Scientist: The target is a DUF4309 domain-containing protein from Kroppenstedtia, possibly just one domain of it, and the binder is a 66-residue minibinder.

Target: MRDFRFELNNANIEALKKGEISGFPVQLGDDENRVKKVLGKPDQRKDDGQGQITLSYPNYELSLVDYEGVGVEMKKLKVPVVKAVSFPVQMTKSDIEAVMGKPSDQRVLRPNYPELEYQLGRYDLLFLTTQERKVFEGPYDELYFVDSRT

Starting binder: SRILRSQLVLREFEARQLTREIENQKQSFEGSPEEKEEIIEELIERLEEVLEIMERLEEEIEEEEQ

In silico complex, binder last:
């Protein structure tokens, strides 16, 4: 499963609305011990020193946090947990809309990285690019799935 | 790089959550005014920290692209 590749289709999107990444053995909320047990040692582990840990695998990236909640309800976790997962794609806005419909929002990640956002209840699905662009037409090269309620 | 952009995205969501919580506290009728003010001050302090982290991430992303 280290070689897992996500495919954007209707069945997989319906699963994402429930927080499920079809065929992927890690779920959002899994702790780092489970991730290592199931996926093995990542190619890179980067700790930002500010509560976020990134685990890089050949075909995907896991974003972990060592806290939960915000503000007065925020608490430190003993073991970081998966907050988001990133997969490579190569899609224009038209390609994405054919599957997803109109985005919930279109934003510019500074300085000039457009992104498309789809709100899937508790979760958000973002389409990102690694190249600066002045328009939202893409192509987008990254799909980012995040637990956005906590 | 992808790692830096992923980190920036998560910080954006954290900032959104903090902003919503600040607004919720301002509109709430619960608690004393003094308790509410203390909670809001703590949330604003954290929001400022998150925004500083995001600014550094943006600078790092720009440096990598050069």
């Amino acid at each position: 499963m280290r070689d897992f590749r996500f495919e954007l289709n209707n069945a997989n999107i319906e699963a994402l609305k429930k927080g499920e990444i079809s065929g992927f053995p890690v779920q959002l909320g899994d702790d780092e011990n489970r991730v290592k047990k199931v996926l093995g040692k990542p190619d890179q582990r980067k700790d930002d020193g500010q509560g976020q840990i990134t685990l890089s695998y050949p075909n995907y990236e896991l974003s972990l946090v060592d806290y939960e909640g915000v503000g007065v309800e925020m608490k430190k976790l003993k073991v970081p947990v998966v907050k988001a997962v990133s997969f490579p794609v190569q899609m224009t806005k038209s390609d994405i809309e054919a599957v997803m419909g109109k985005p919930s929002d279109q934003r510019v990640l500074r300085p000039n990285y457009p992104e498309l956002e789809y709100q899937l209840g508790r979760y958000d699905l973002l389409f990102l690019t690694t190249q600066e662009r002045k328009v939202f037409e893409g192509p987008y090269d990254e799909l980012y799935f995040v637990d956005s309620r906590t | 790089s992808r790692i830096l952009r992923s980190q920036l995205v998560l910080r954006e969501f954290e900032a959104r959550q903090l902003t919503r919580e600040i607004e919720n506290q301002k509109q709430s009728f619960e608690g004393s005014p003094e308790e509410k003010e203390e909670i809001i001050e703590e949330l604003i302090e954290r929001l400022e920290e998150v925004l500083e982290i995001m600014e550094r991430l943006e600078e790092e992303i720009e440096e990598e692209e050069q």

What is the site like?

Colleague: It is mostly strands, with bordering loops, where the target's L126, Y144 and V146 lie among many charged residues. The binder's first helix makes most contacts, and its second touches the loops. All structures and outcomes here are model predictions, so experiments could tell a different story.

Scientist: The first candidate has R5F with R20P. Good idea or bad idea for binding?

Colleague: Bad idea; predicted binding drops. Binder F5 adds the target's L109 and Y113 to its T130 contact, but binder E58 loses its salt bridge to target R110. Position 20 hardly touches the target, though proline may disrupt the first helix. Neither edit is kept.

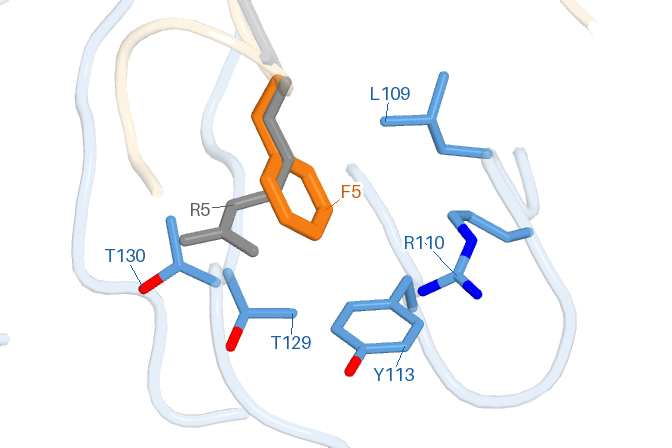
R5F near target L109, Y113 and T130, with the old side chain gray, the new one orange and target residues blue. Each close-up shows one of several predicted models, with close polar atoms joined by dashes; the text goes by what most predictions agree on, which may be fewer bonds.

Scientist: Any binding benefit from F13Y?

Colleague: Yes, a predicted benefit, making this the best design so far. The ring still rests against the target's D124, L126, V146 and S148, and the added hydroxyl hydrogen-bonds to D124. That may help, although other contacts along the helix also shift.

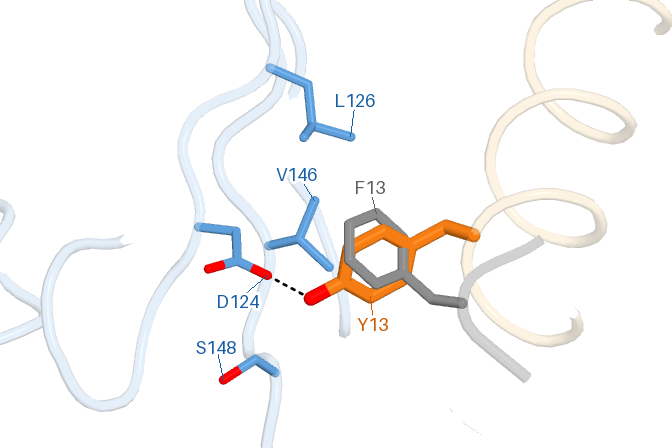
F13Y with target D124, L126, V146 and S148.

Scientist: Do L10M and E12N together leave affinity intact?

Colleague: No, predicted affinity actually increases, so both join Y13 in the best design so far. Where leucine touched the target's Q52, the longer, flexible methionine reaches S63, A84, Y144 and V146, plausibly burying more nonpolar surface. Binder N12 keeps its contact with target L109 while shedding a charge. Their shares of the gain can't be separated.

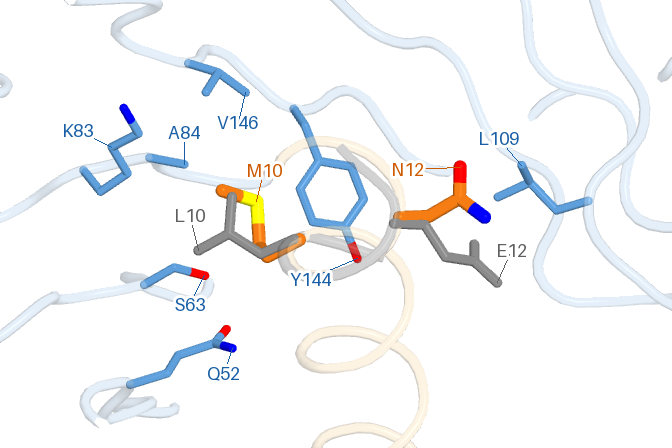
L10M and E12N with target Q52, S63, A84, L109, Y144 and V146.

Scientist: Is it correct to say that M10E with R46I outperforms the best design so far?

Colleague: No, it is predicted to underperform badly. Glutamate hydrogen-bonds to the target's S63 and touches Q52, but gives up A84, Y144 and V146. A charge probably suits that nonpolar patch poorly. Binder position 46 also trades target M74 for G71, which could contribute.

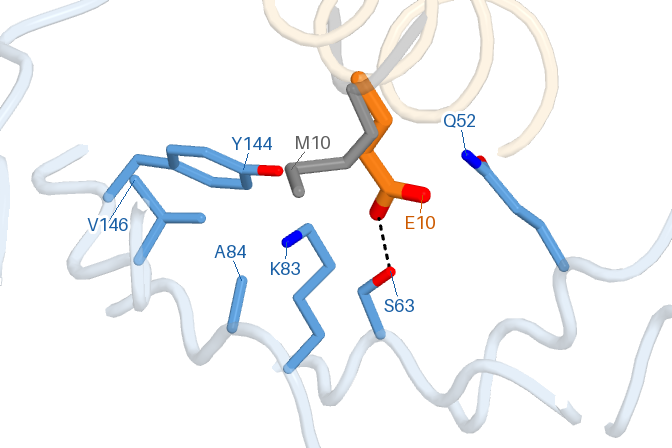
M10E with target Q52, S63, A84, Y144 and V146.

Scientist: Would L4F with R16H hurt how this binder sticks?

Colleague: Yes, it's predicted to hurt. Position 4 touches the target's K46 either way. Histidine gains a hydrogen bond to target R107 but loses arginine's salt bridges to E115 and E117, and binder M10 slips off target V146. Which change matters is unclear.

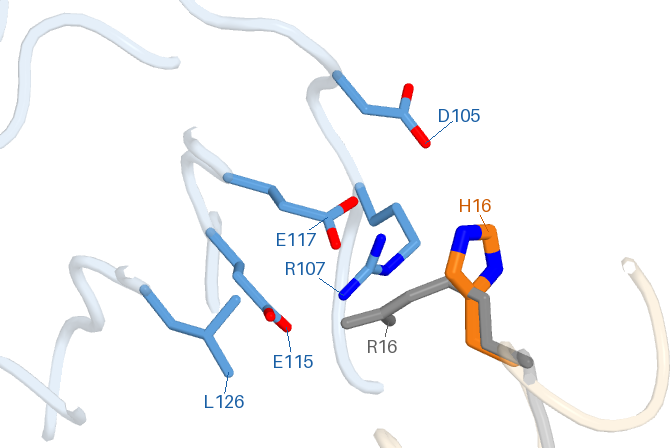
R16H with target R107, E115 and E117.

Scientist: R16Q with I39A: good idea or bad?

Colleague: Neither, really. Predicted binding holds steady, and the edits aren't kept. Glutamine loses those same salt bridges, so they look dispensable, perhaps because removing the positive charge beside target R107 compensates. Binder I39 only grazed target V72, leaving alanine little to lose.

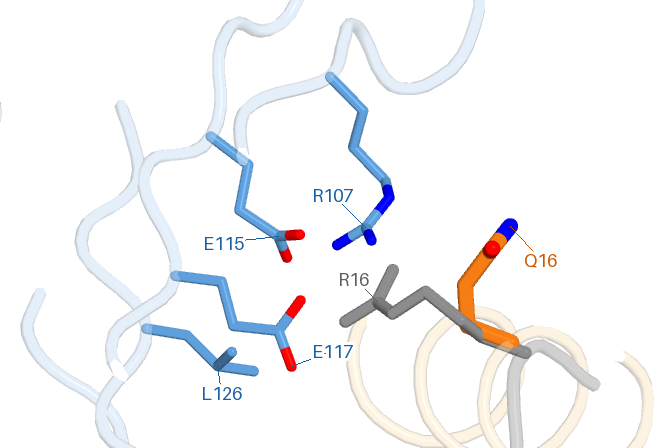
R16Q with target R107, E115 and E117.

Scientist: Does binding gain anything from L18I?

Colleague: No benefit and no harm are predicted, so leucine stays. Both side chains are nonpolar, equal in size, and lean against V70 in a target loop.

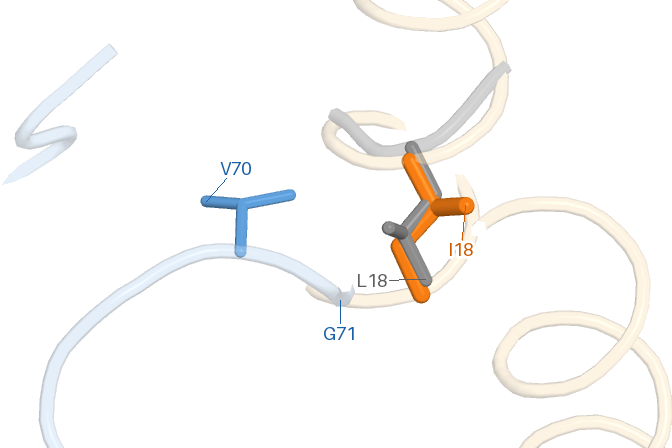
L18I beside target V70 and G71.

Scientist: Is affinity intact after V9K with E42Y?

Colleague: No, predicted affinity drops. Valine sat against the target's L128 and Y144. Lysine leaves Y144 and pairs with target E142, while binder R2 loses its own bridge there, so the salt bridge merely changes hands. Binder Y42 adds a hydrogen bond to the backbone of target G71, without rescuing the pair.

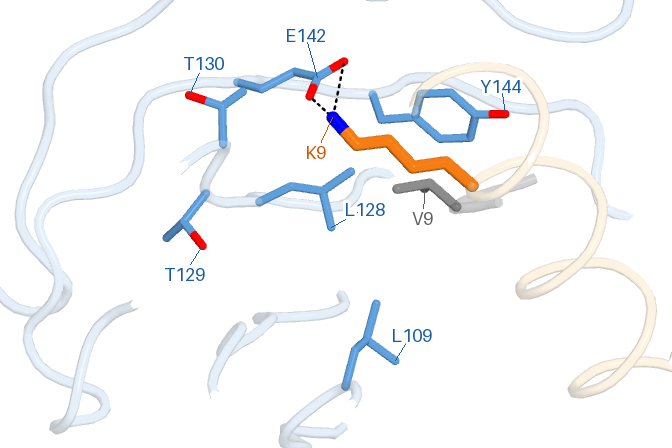
V9K with target L128, E142 and Y144.

Scientist: Would R11N with Y13K outperform the best design so far?

Colleague: No, it is predicted to do far worse, and the model can't place the binder reliably. Binder R11 had a salt bridge to target D48 and a hydrogen bond to Q50's backbone, while Y13 covered target L126 and V146. Removing both may cost two anchors, but there are no trustworthy new contacts to inspect.

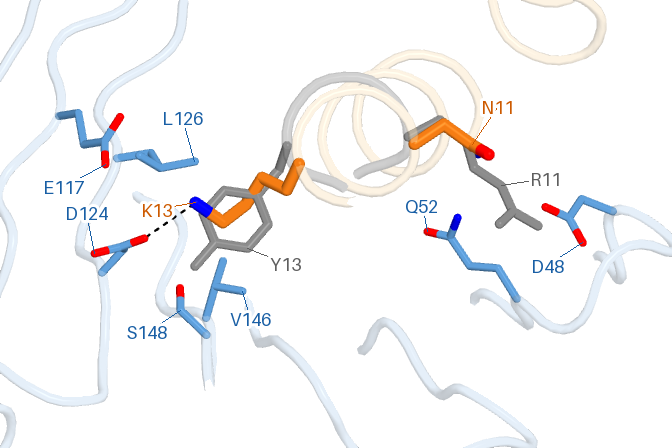
R11N and Y13K with target D48, D124, L126 and V146.

Scientist: Would I3P hurt binding?

Colleague: No, likely no real effect is the prediction, and it isn't adopted. Proline keeps the target's K46 and T54, losing Q44. Helices generally tolerate proline in their first turn, which may explain this.

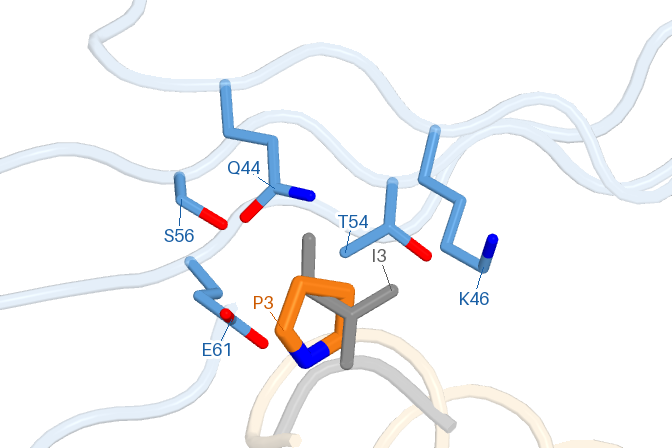
I3P with target Q44, K46 and T54.

Scientist: Is Y13F with E42S a good idea or a bad one?

Colleague: Neither; modelled binding is about level, so nothing changes. Phenylalanine keeps the ring's contacts without the hydrogen bond to target D124, and serine lets go of target V72. Despite the earlier gain from tyrosine, this suggests the hydroxyl isn't essential here.

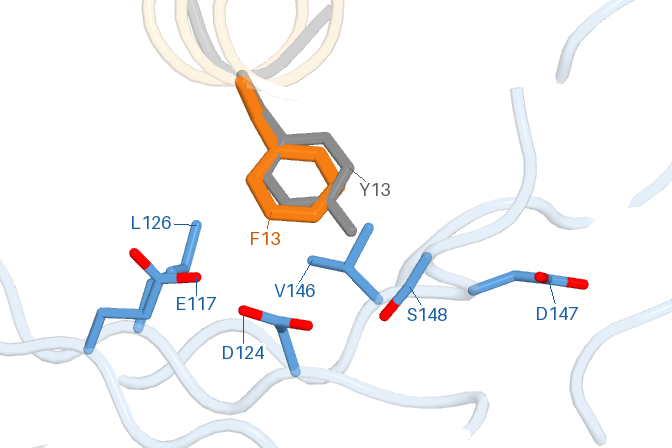
Y13F with target D124, L126, V146 and S148.

Scientist: Any benefit from R2I with L18N?

Colleague: None predicted, and no harm. Isoleucine gives up the salt bridge to target E142, and asparagine only brushes target V70. Both contacts seem expendable, though the edits aren't kept.

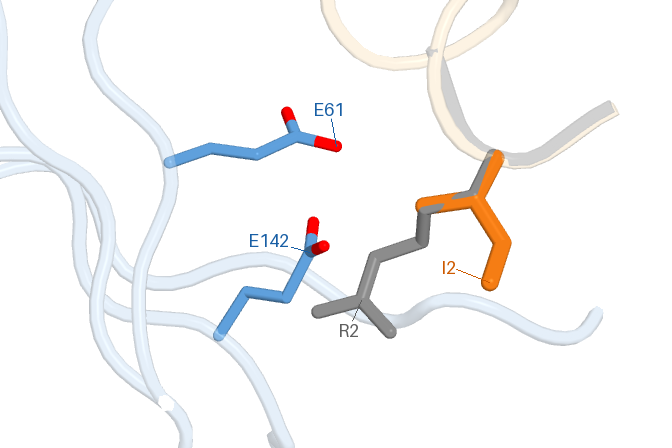
R2I with target E61 and E142.

Scientist: Do I3N and Q7K preserve affinity?

Colleague: No, predicted affinity falls sharply. Asparagine keeps the target's K46 but loses Q44 and T54. Lysine moves to target D48, abandoning glutamine's contact with Q52 and hydrogen bond to T54. Losing both holds on T54 may be the cost, though neither edit is isolated.

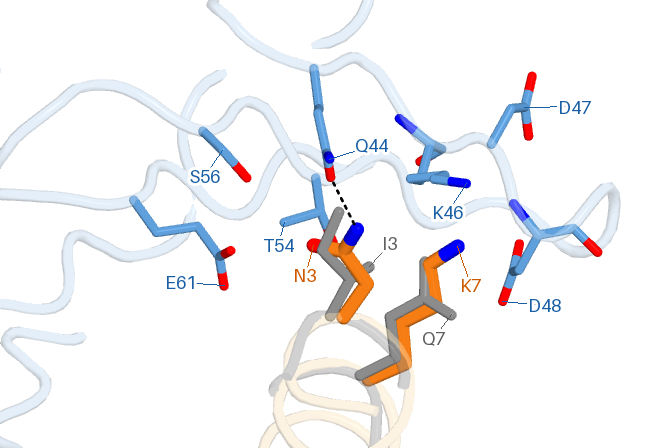
I3N and Q7K with target Q44, K46, D48 and T54.

Scientist: Is it fair to say E42L beats the best design so far?

Colleague: No, predicted performance is on par, so glutamate stays. Leucine touches the target's V72 just as glutamate does, and making this contact more nonpolar apparently adds little.

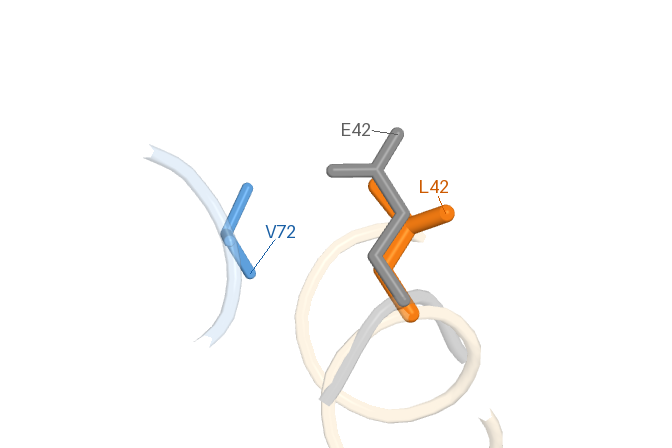
E42L beside target V72.

Scientist: Would V9K with E58D hurt?

Colleague: Yes, it's expected to. Aspartate retains the salt bridge to target R110. Lysine keeps target L128 and Y144 this time, yet again takes E142 from binder R2, while binder M10 loses target A84. Two setbacks sharing V9K suggest that lysine fits poorly, although it never appears alone.

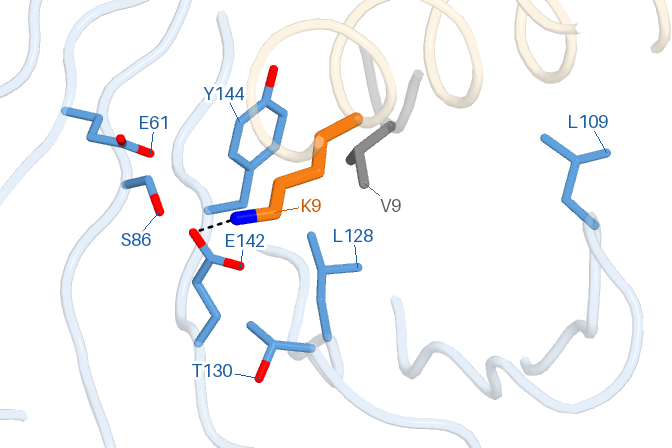
V9K with target L128, E142 and Y144.

Scientist: R56Q: good or bad for binding?

Colleague: Neither; computed binding holds steady, and arginine stays. It only skims the target's Q50, and glutamine makes no lasting contact, so little is at stake.

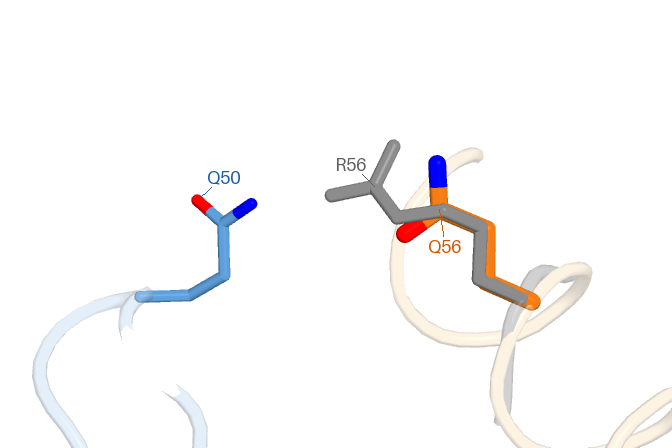
R56Q near target Q50.

Scientist: Any benefit from E14P with L18V?

Colleague: None. The pair is a large predicted liability. Valine still touches target V70, but proline loses glutamate's hydrogen bond to target Y67. Since position 18 tolerates other edits, the likelier cause is proline, which lacks a backbone NH and can distort the middle of a helix.

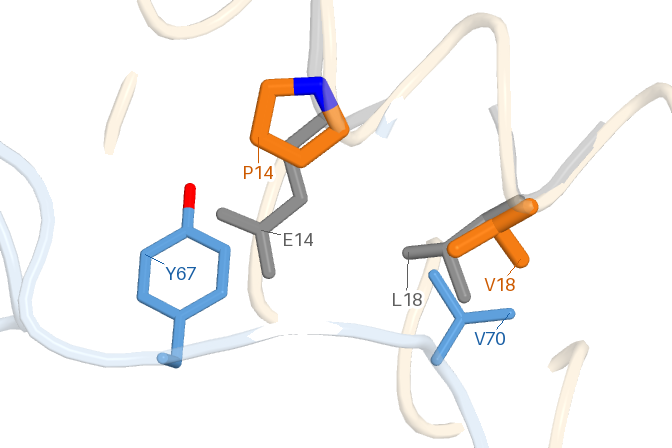
E14P and L18V with target Y67 and V70, the old binder laid onto the new pose.

Scientist: Does affinity survive I3K with E58R?

Colleague: No, it drops steeply in the prediction. Lysine keeps isoleucine's contacts and hydrogen-bonds to target Q44. Arginine bonds to the backbone of target L109 but loses the salt bridge to R110. Each edit puts a positive charge near another, the target's K46 or R110, so repulsion could come from either.

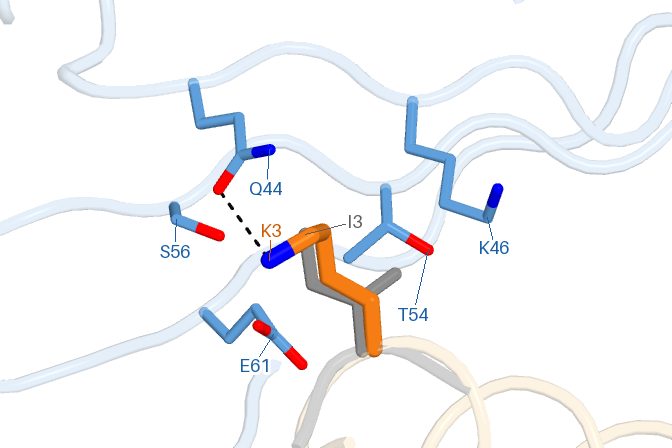
I3K with target Q44, K46 and T54.

Scientist: Is it correct that N12Y outperforms the best design so far?

Colleague: No, it is predicted to underperform. Tyrosine keeps the target's L109, adds V108 and hydrogen-bonds to E117. However, the binder shifts, parting its L4 from target K46 and its R5 from target Y113. The bulky ring may gain local contacts at the expense of the overall fit.

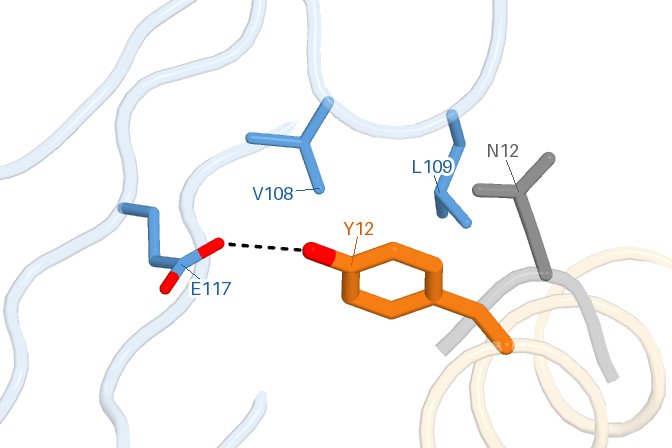
N12Y with target V108, L109 and E117.

Scientist: Which design comes out best overall?

Colleague: The one carrying F13Y, L10M and E12N, which has a confidently modelled interface and is predicted to bind far better than the start.

Final binder: SRILRSQLVMRNYEARQLTREIENQKQSFEGSPEEKEEIIEELIERLEEVLEIMERLEEEIEEEEQ

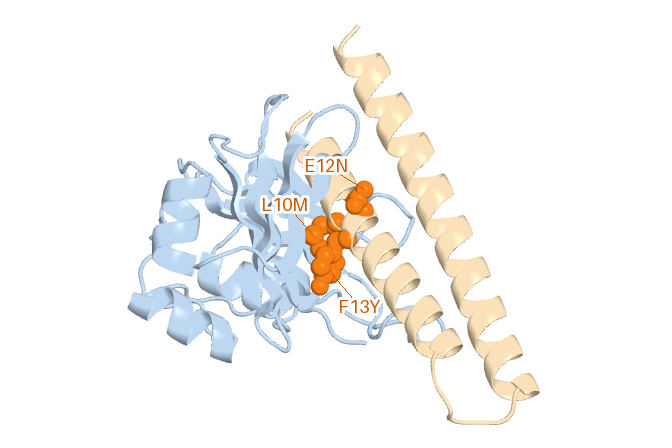
The final complex, with the target pale blue, the binder pale orange and side chains that differ from the start as orange spheres.

Scientist: So what does this target want from a binder?

Colleague: The predictions favor an unbroken first helix with nonpolar side chains over the target's strands: valine at binder position 9 against L128 and Y144, methionine at 10 reaching A84, Y144 and V146, and an aromatic ring at 13 over L126 and V146. Position 12 does better with asparagine than with bulky tyrosine.

Around that core, they favor keeping binder Q7, R11, E14 and E58 for polar contacts with target T54, D48, Y67 and R110 respectively, though that evidence comes from paired edits. Binder positions 2, 18, 39, 42 and 56 look forgiving. The changes to avoid appear to be charges at 9, 10 or 13, new positive charges beside target K46 or R110, and proline beyond the helix's first turn.